Nanobody substitutions against a Pseudomonas repressor domain

The target is a bacteriophage CI repressor helix-turn-helix domain-containing protein from Pseudomonas.

Target sequence: MSTNLLSPVLTRLKLLMGCETDAELSRALAISPQTLSSWKVRDSIPYSICIAIARQHACSLDWLLLGEPVQHRNADKDDWERDMLERLRTLSADDRQAVLLLIQDKQRIQQLEQQLSALAKHLPDTISR

Starting nanobody, numbered sequentially along the chain: EVQLVESGGGLVQAGGSLRLSCAASGSISDDSTKRWYRQAPGKQRELVASINSKGKAGYVDSVKGRFTISRDNAENTLYLQMNSLKPEDTAVYYCWDGEVTSPSLSYWGQGTQVTVSS

The two are predicted to dock like this:
Amino acid sequence: MSTNLLSPVLTRLKLLMGCETDAELSRALAISPQTLSSWKVRDSIPYSICIAIARQHACSLDWLLLGEPVQHRNADKDDWERDMLERLRTLSADDRQAVLLLIQDKQRIQQLEQQLSALAKHLPDTISR
Amino acid sequence: EVQLVESGGGLVQAGGSLRLSCAASGSISDDSTKRWYRQAPGKQRELVASINSKGKAGYVDSVKGRFTISRDNAENTLYLQMNSLKPEDTAVYYCWDGEVTSPSLSYWGQGTQVTVSS
Repeated sequence: MSTNLLSPVLTRLKLLMGCETDAELSRALAISPQTLSSWKVRDSIPYSICIAIARQHACSLDWLLLGEPVQHRNADKDDWERDMLERLRTLSADDRQAVLLLIQDKQRIQQLEQQLSALAKHLPDTISR
Repeated sequence: EVQLVESGGGLVQAGGSLRLSCAASGSISDDSTKRWYRQAPGKQRELVASINSKGKAGYVDSVKGRFTISRDNAENTLYLQMNSLKPEDTAVYYCWDGEVTSPSLSYWGQGTQVTVSS
């Protein structure tokens, strides 16, 4: 049974950063060797660093964290948006307004959930993050 | 100013081979890391292969054993040998050259189309 979630992530980070050793990787990531060692001891994935690296180096976060091939992220933005606009154009004005109200309700629920999470402070995992 | 220019793309049958080249115009540090990326229609750009200044190559799992990245520092040229090509390898291929700790100082090529027919 695999209990080492970090090791594949470190391998992919070394690939991106052109590093062979942990010492080289810690320098490339601008972290102390003790921080890297702590991750290994705890089997802890440095999610915030992985997010930053994925953005800076034009790679998929899913690949970096999971090793998965790239996928459509929430559908292709242009294709999804075009499809949504075409569907809305076929609706009556009253039906479009009903859809707008549903969108507004969902957005308010998301905002209230964010406010609740911020007040709780001890809930580390939000799906939206 | 540095410009990267890819070449060697084209149409090839499944199972075939292509060799991509990326020539740099201008002065590029020998200490830089070089990479190949690809982007298929409707998908995010993805890393394919990377090679560091010491010549250590790395590959994503989907291309291991089929693709080989290499660099010729004397000619300022990066290569990607692609063997056993599959239709899912169809994409625009981009070369990248840069400092991994300062990626804003990196360069991208314009891309070369690779199409693999079944």

All structures and binding effects here are computational predictions, and none was measured.

How does V100K with T101D change the starting binder's affinity for the target?

Prediction: It probably lowers it sharply. In the binder's CDR3, V100 rests against target M17 and makes a backbone hydrogen bond to target H57, while T101 meets target A28. The candidate has no reliable pose. Charges may suit these nonpolar contacts poorly, though neither substitution is tested alone. The starting design remains the incumbent, the best so far.

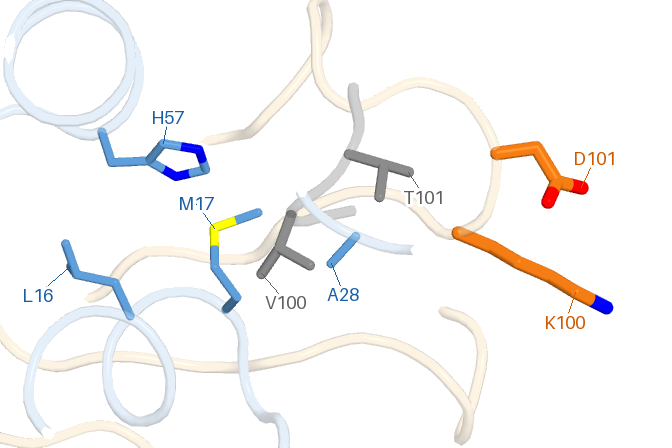
V100K and T101D are laid onto the earlier pose near target M17, A28 and H57, with old side chains gray, new ones orange and target residues blue. Each close-up shows one of several predicted models, with close polar atoms joined by dashes; a bond that most other predictions lack is treated as absent in the text.

Is T33V affinity-enhancing, affinity-reducing or neutral?

Prediction: Strongly affinity-enhancing. Binder T33, in CDR1, has no consistent partner, whereas valine packs against target G18. Replacing a hydroxyl with a methyl plausibly gives a better fit over this glycine. The gain comes even though binder V100 and P103 lose their contacts with target H57. T33V is carried forward.

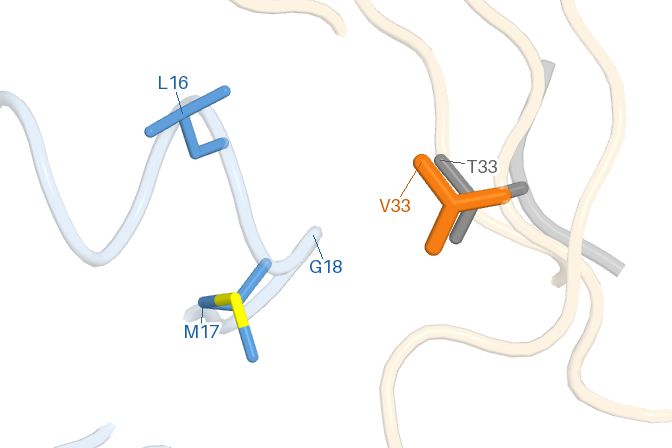
T33V is shown with target L16, M17 and G18.

Does A57G with P103I weaken the binder's hold on the target?

Prediction: No, the modelled hold becomes firmer. Binder position 57, in CDR2, makes no lasting contact before or after, and CDR3 isoleucine meets target Q56 as proline did. Binder N52 gains a hydrogen bond to target E20. Added loop flexibility may allow this, but the credit cannot be divided. Both substitutions join the incumbent.

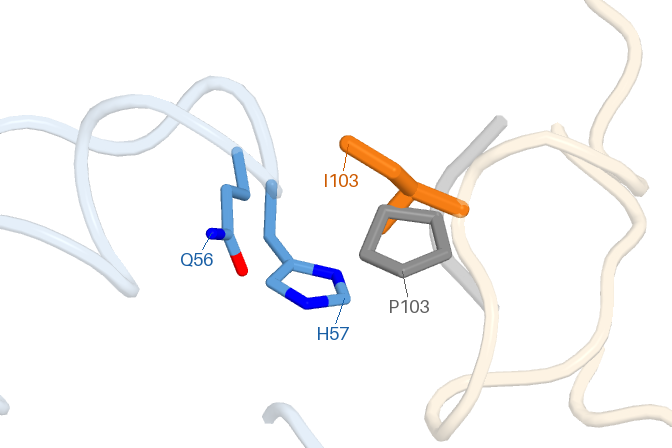
P103I is shown with target Q56 and H57.

Is G58V with T101D likely to hurt the interaction?

Prediction: Yes, it likely hurts it badly. Binder G58, in CDR2, only grazes target L15, and T101 lies against target A28. The candidate finds no dependable pose. Crowding at 58 or a charge at 101 could be responsible, and both are dropped.

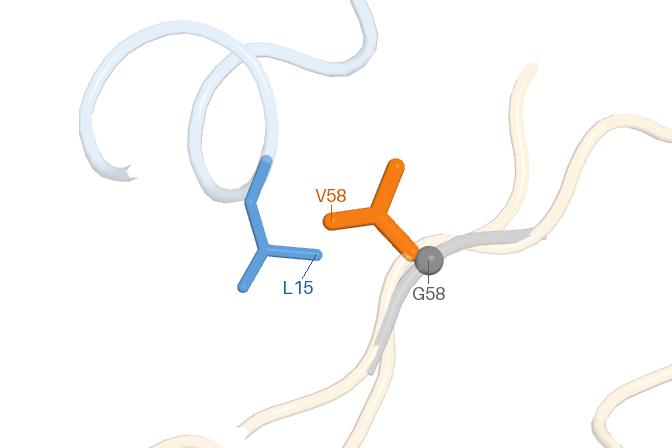
G58V is laid onto the earlier pose near target L15.

How does K56E with G58A compare with the incumbent?

Prediction: It probably underperforms by a wide margin, with no convincing pose. Binder K56, in CDR2, lies against target E20, so glutamate would bring like charges together. Alanine also adds a methyl where binder G58 skims target L15. Either could do the damage, and neither is kept.

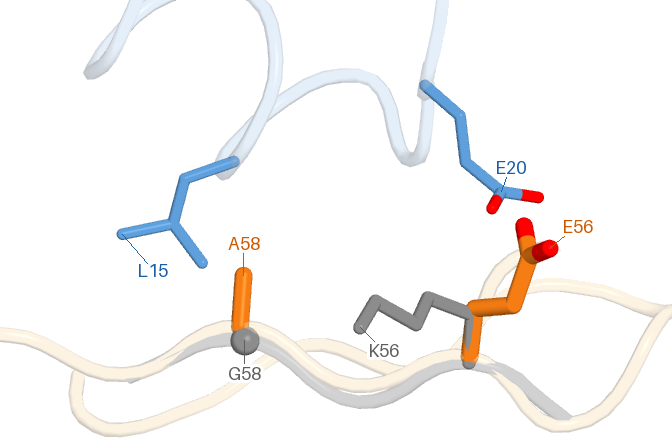
G58A and K56E are laid onto the earlier pose near target L15 and E20.

How is binding affected by S50L?

Prediction: Very negatively, in the model. Binder S50, in CDR2, hydrogen-bonds to the backbone of target L15. Leucine cannot make that side-chain bond and needs more room, which may explain why no trustworthy pose emerges. Serine stays.

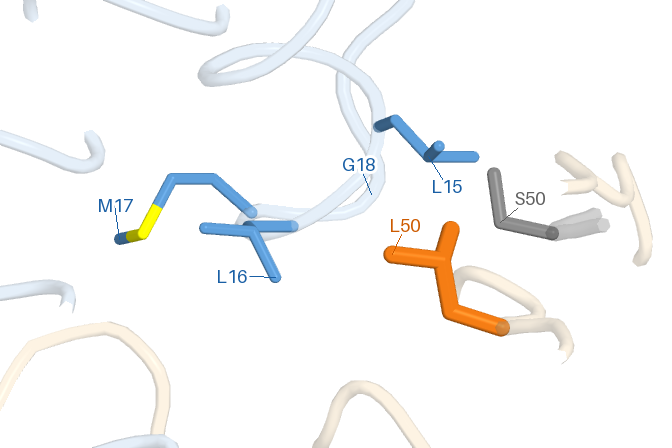
S50L is shown with target L15, L16, M17 and G18.

What does V100A with T101S do to affinity?

Prediction: It probably lowers it. Both CDR3 side chains shrink: alanine only brushes target M17, where valine packed, and serine loses threonine's steady contact with target A28. Reduced nonpolar contact is a plausible cause. The incumbent stands.

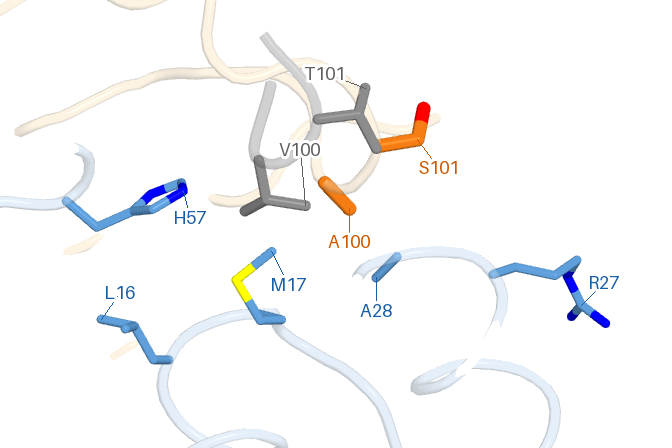
V100A and T101S are shown with target M17, R27, A28 and H57.

Is Y59F with I103V affinity-enhancing, affinity-reducing or neutral?

Prediction: Neutral. Binder position 59, in CDR2, stays at the fringe of target L15 without its hydroxyl, and the shorter valine at 103 still reaches target Q56. The removed groups appear to contribute little. Neither substitution is adopted.

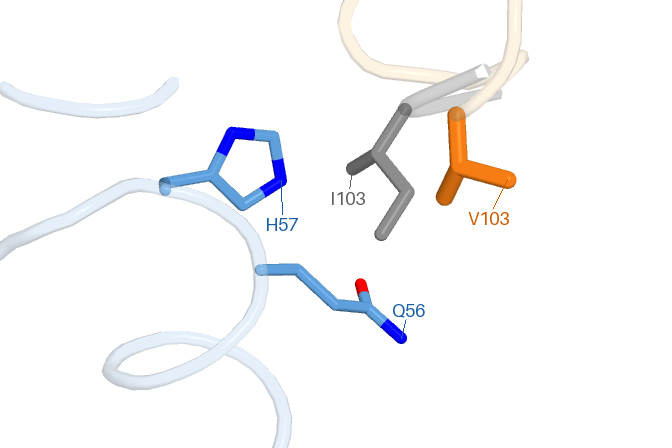
I103V is shown with target Q56 and H57.

Does K56R with V100L loosen the binder's hold?

Prediction: Yes, the computed hold is reduced. Arginine keeps lysine's contact with target E20 and adds a salt bridge to it, while leucine meets target M17 as valine did. These contacts do not explain the decline, and a new salt bridge evidently guarantees no overall gain. Both are discarded.

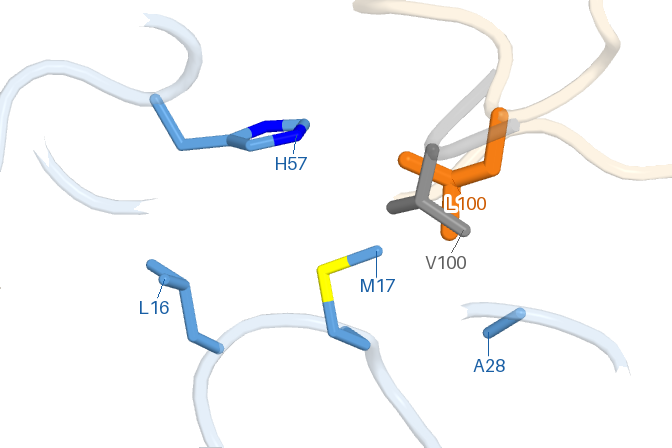
V100L is shown with target L16, M17, A28 and H57.

Is T101S alone likely to hurt the interaction?

Prediction: No, the interaction probably stays the same. Serine makes only glancing contact with target A28, so threonine's methyl seems dispensable. This points to V100A, alone or in combination, as the liability in the earlier V100A and T101S candidate. The incumbent keeps T101.

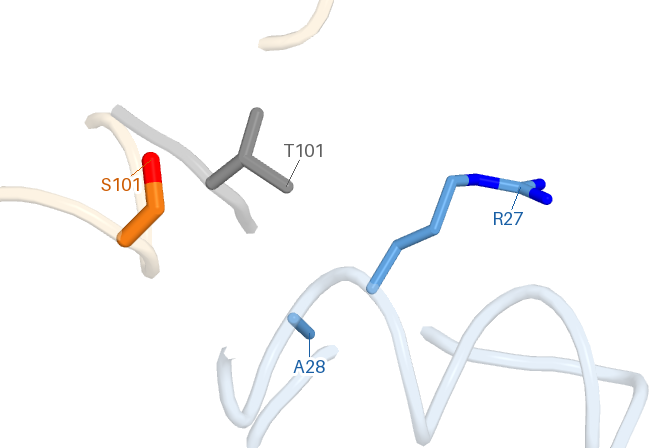
T101S is shown with target R27 and A28.

How does R35I with S50L measure up to the incumbent?

Prediction: It probably falls far short, and no reliable pose is found. Binder R35, in CDR1, packs against target L16 and H57 and hydrogen-bonds to both, using the backbone of L16. Isoleucine cannot supply those bonds, just as leucine cannot replace the bond from binder S50 to target L15. Since S50L is already damaging alone, the cost of R35I is unknown. Neither is retained.

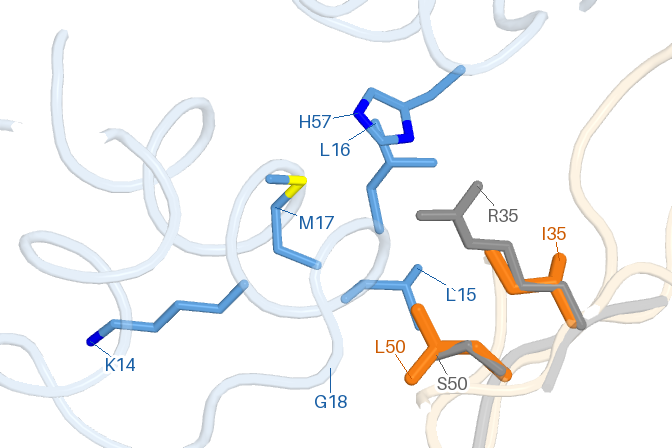
R35I and S50L are laid onto the earlier pose near target L15, L16 and H57.

How is binding affected by T101V?

Prediction: Modelled binding hardly changes. Valine has threonine's shape without its hydroxyl, and its contact with target A28 is fainter. Together with the serine result, this suggests that binder position 101 accepts small uncharged residues. The incumbent is unchanged.

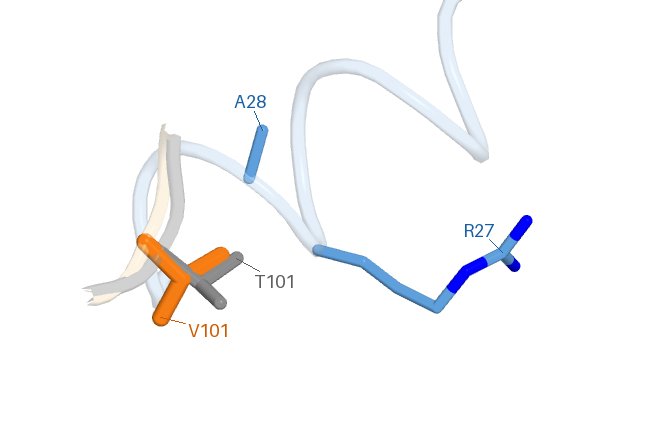
T101V is shown with target R27 and A28.

How does V33Y with G58I change affinity?

Prediction: It probably lowers it greatly. An aromatic ring replaces the compact binder valine over target G18, and a branched side chain replaces the binder glycine beside target L15. No credible pose results, perhaps through crowding at either site. Both are dropped.

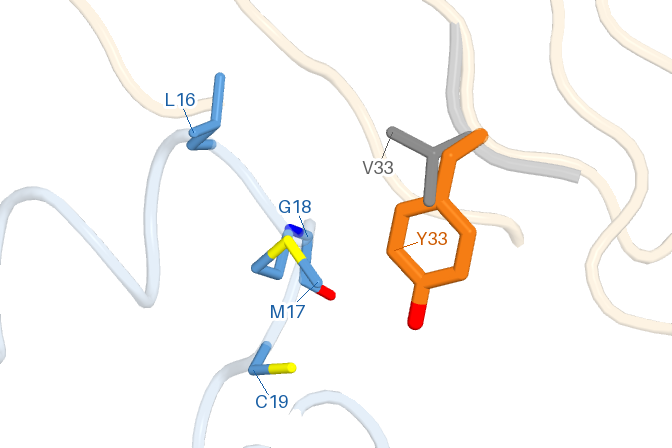
V33Y is laid onto the earlier pose near target M17, G18 and C19.

Is I103T affinity-enhancing, affinity-reducing or neutral?

Prediction: Neutral. Threonine rests against target Q56 just as isoleucine does. Glutamine offers both methylene groups and a polar amide, which may be why it tolerates either neighbor. The incumbent keeps isoleucine.

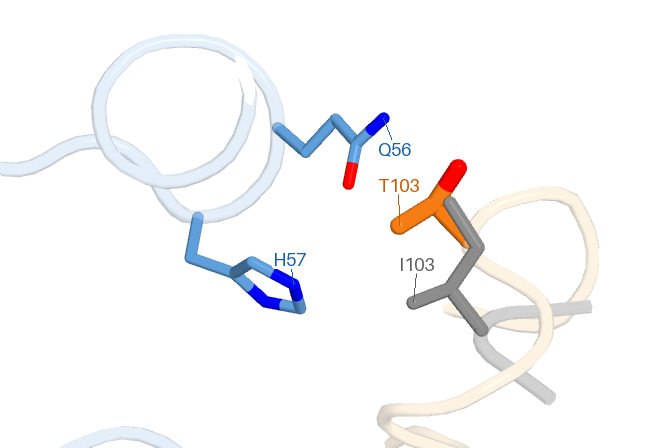
I103T is shown with target Q56 and H57.

Does Y59N with I103L weaken the binder's hold?

Prediction: No, the hold is expected to tighten. Asparagine grazes target L15 as tyrosine did, and leucine preserves the contact with target Q56. The new packing is elsewhere, between binder framework Q44 and target S60 and between binder S50 and target L15. The binder may seat more closely, though neither substitution can be singled out. Both are carried forward.

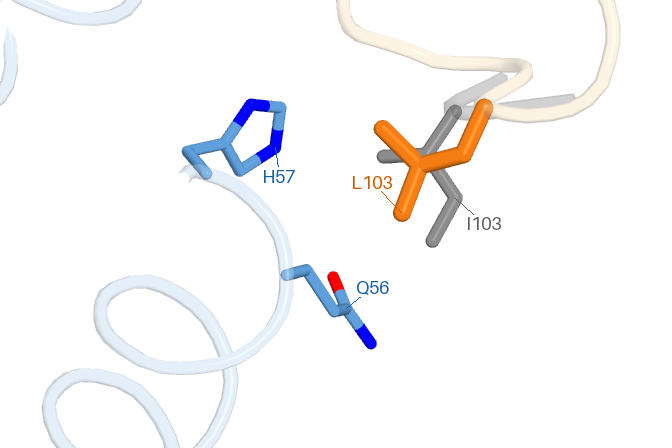
I103L is shown near target Q56 and H57, with the earlier binder laid onto the candidate's pose.

Is V33I with V100G likely to hurt the interaction?

Prediction: Yes, it likely hurts it severely. Binder residue 33 moves from target G18 to M17, while glycine at 100 gives up valine's contact with M17. The pose shifts, separating binder Q44 from target S60 and binder T101 from target A28. Isoleucine apparently cannot make up for the missing valine, and may itself disturb the fit. The incumbent stands.

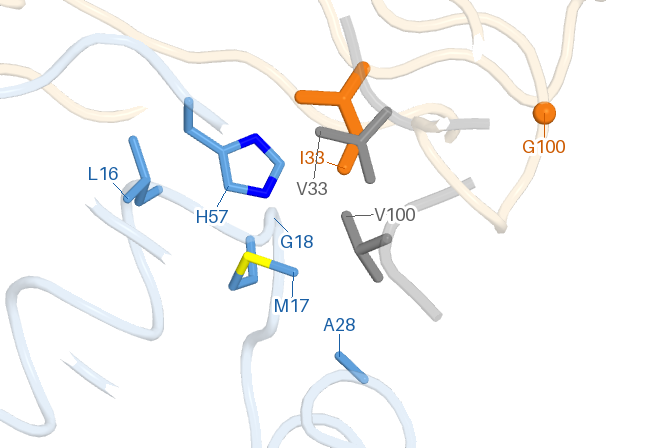
V33I and V100G are shown with target M17, G18, A28 and H57.

How does S50V with G58L compare with the incumbent?

Prediction: It probably underperforms heavily. Valine loses serine's hydrogen bond and packing with target L15, only skimming L15, L16 and G18. Leucine packs against target L15 more fully than glycine did, but the binder shifts. Its Q44 trades target S60 for V70 and its K56 gains a salt bridge to target E20, while its V33 and K43 leave target G18 and V70 respectively. The lost hydroxyl, the added bulk or both may displace it. Neither substitution is kept.

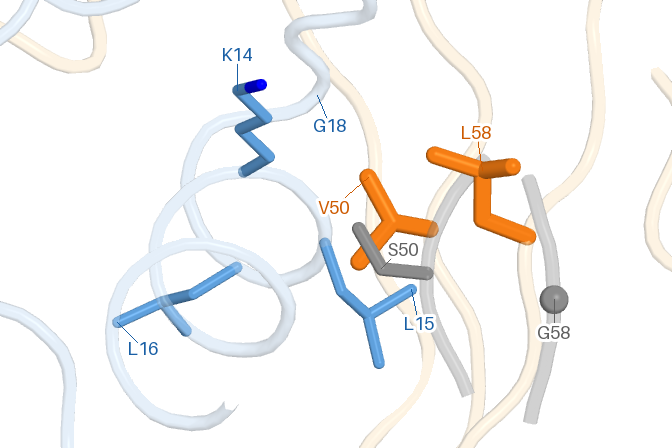
S50V and G58L are shown with target K14, L15, L16 and G18.

How is binding affected by V33T with N59Y?

Prediction: Very negatively, in the model. Both binder positions return to their starting residues. Threonine only brushes target M17 and G18, losing valine's packing on G18, and tyrosine remains marginal to target L15. Binder Q44 also parts from target S60. This agrees with the earlier benefit of T33V, although N59Y may share the blame. The incumbent is retained.

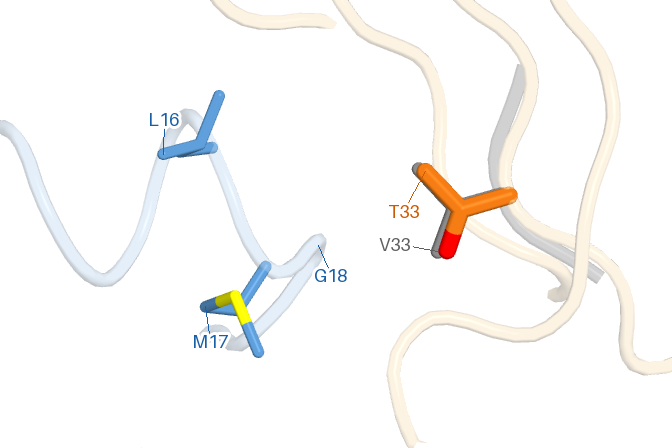
V33T is shown with target L16, M17 and G18.

The best design overall carries T33V, A57G, Y59N and P103L. It is predicted to bind far better than the start, with a confidently modelled interface.

Final sequence: EVQLVESGGGLVQAGGSLRLSCAASGSISDDSVKRWYRQAPGKQRELVASINSKGKGGNVDSVKGRFTISRDNAENTLYLQMNSLKPEDTAVYYCWDGEVTSLSLSYWGQGTQVTVSS

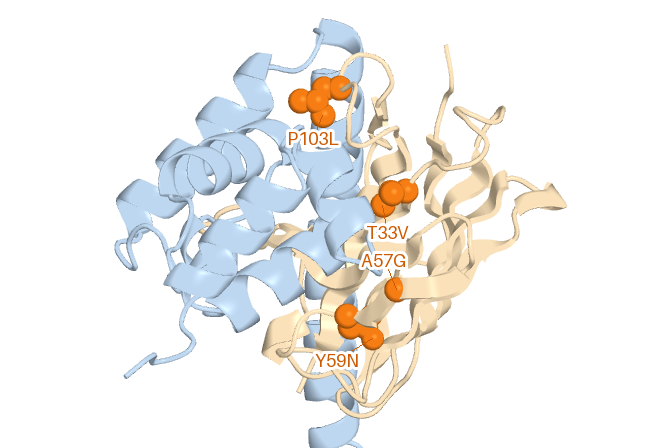
The final complex shows the target in pale blue and the binder in pale orange, with side chains that differ from the start as orange spheres.

The predictions favor a binder that fits closely around the target's L15 to G18 stretch. Binder R35, S50 and N52 hydrogen-bond to its backbone, and serine's small hydroxyl side chain looks especially worth keeping. Compact nonpolar valines suit binder position 33, over target G18, and position 100, against target M17. Binder K54 and K56 place positive charge by the target's acidic E20, with K54 also reaching E24.

The binder's framework contributes too, though it was never varied. Its L47 and V60 meet target W63, its Y37 and W108 meet target A58, and its K43 and E46 meet target V70.

Binder position 101 tolerates small uncharged residues, and 103 accepts several aliphatic residues or threonine. The predictions favor G57, N59 and L103, each introduced as part of a pair. They disfavor leucine at binder position 50 and a return to threonine at 33. On evidence from paired substitutions only, they also argue against enlarging binder V33 or G58, replacing V100, or putting an acidic residue at binder position 56 or 101.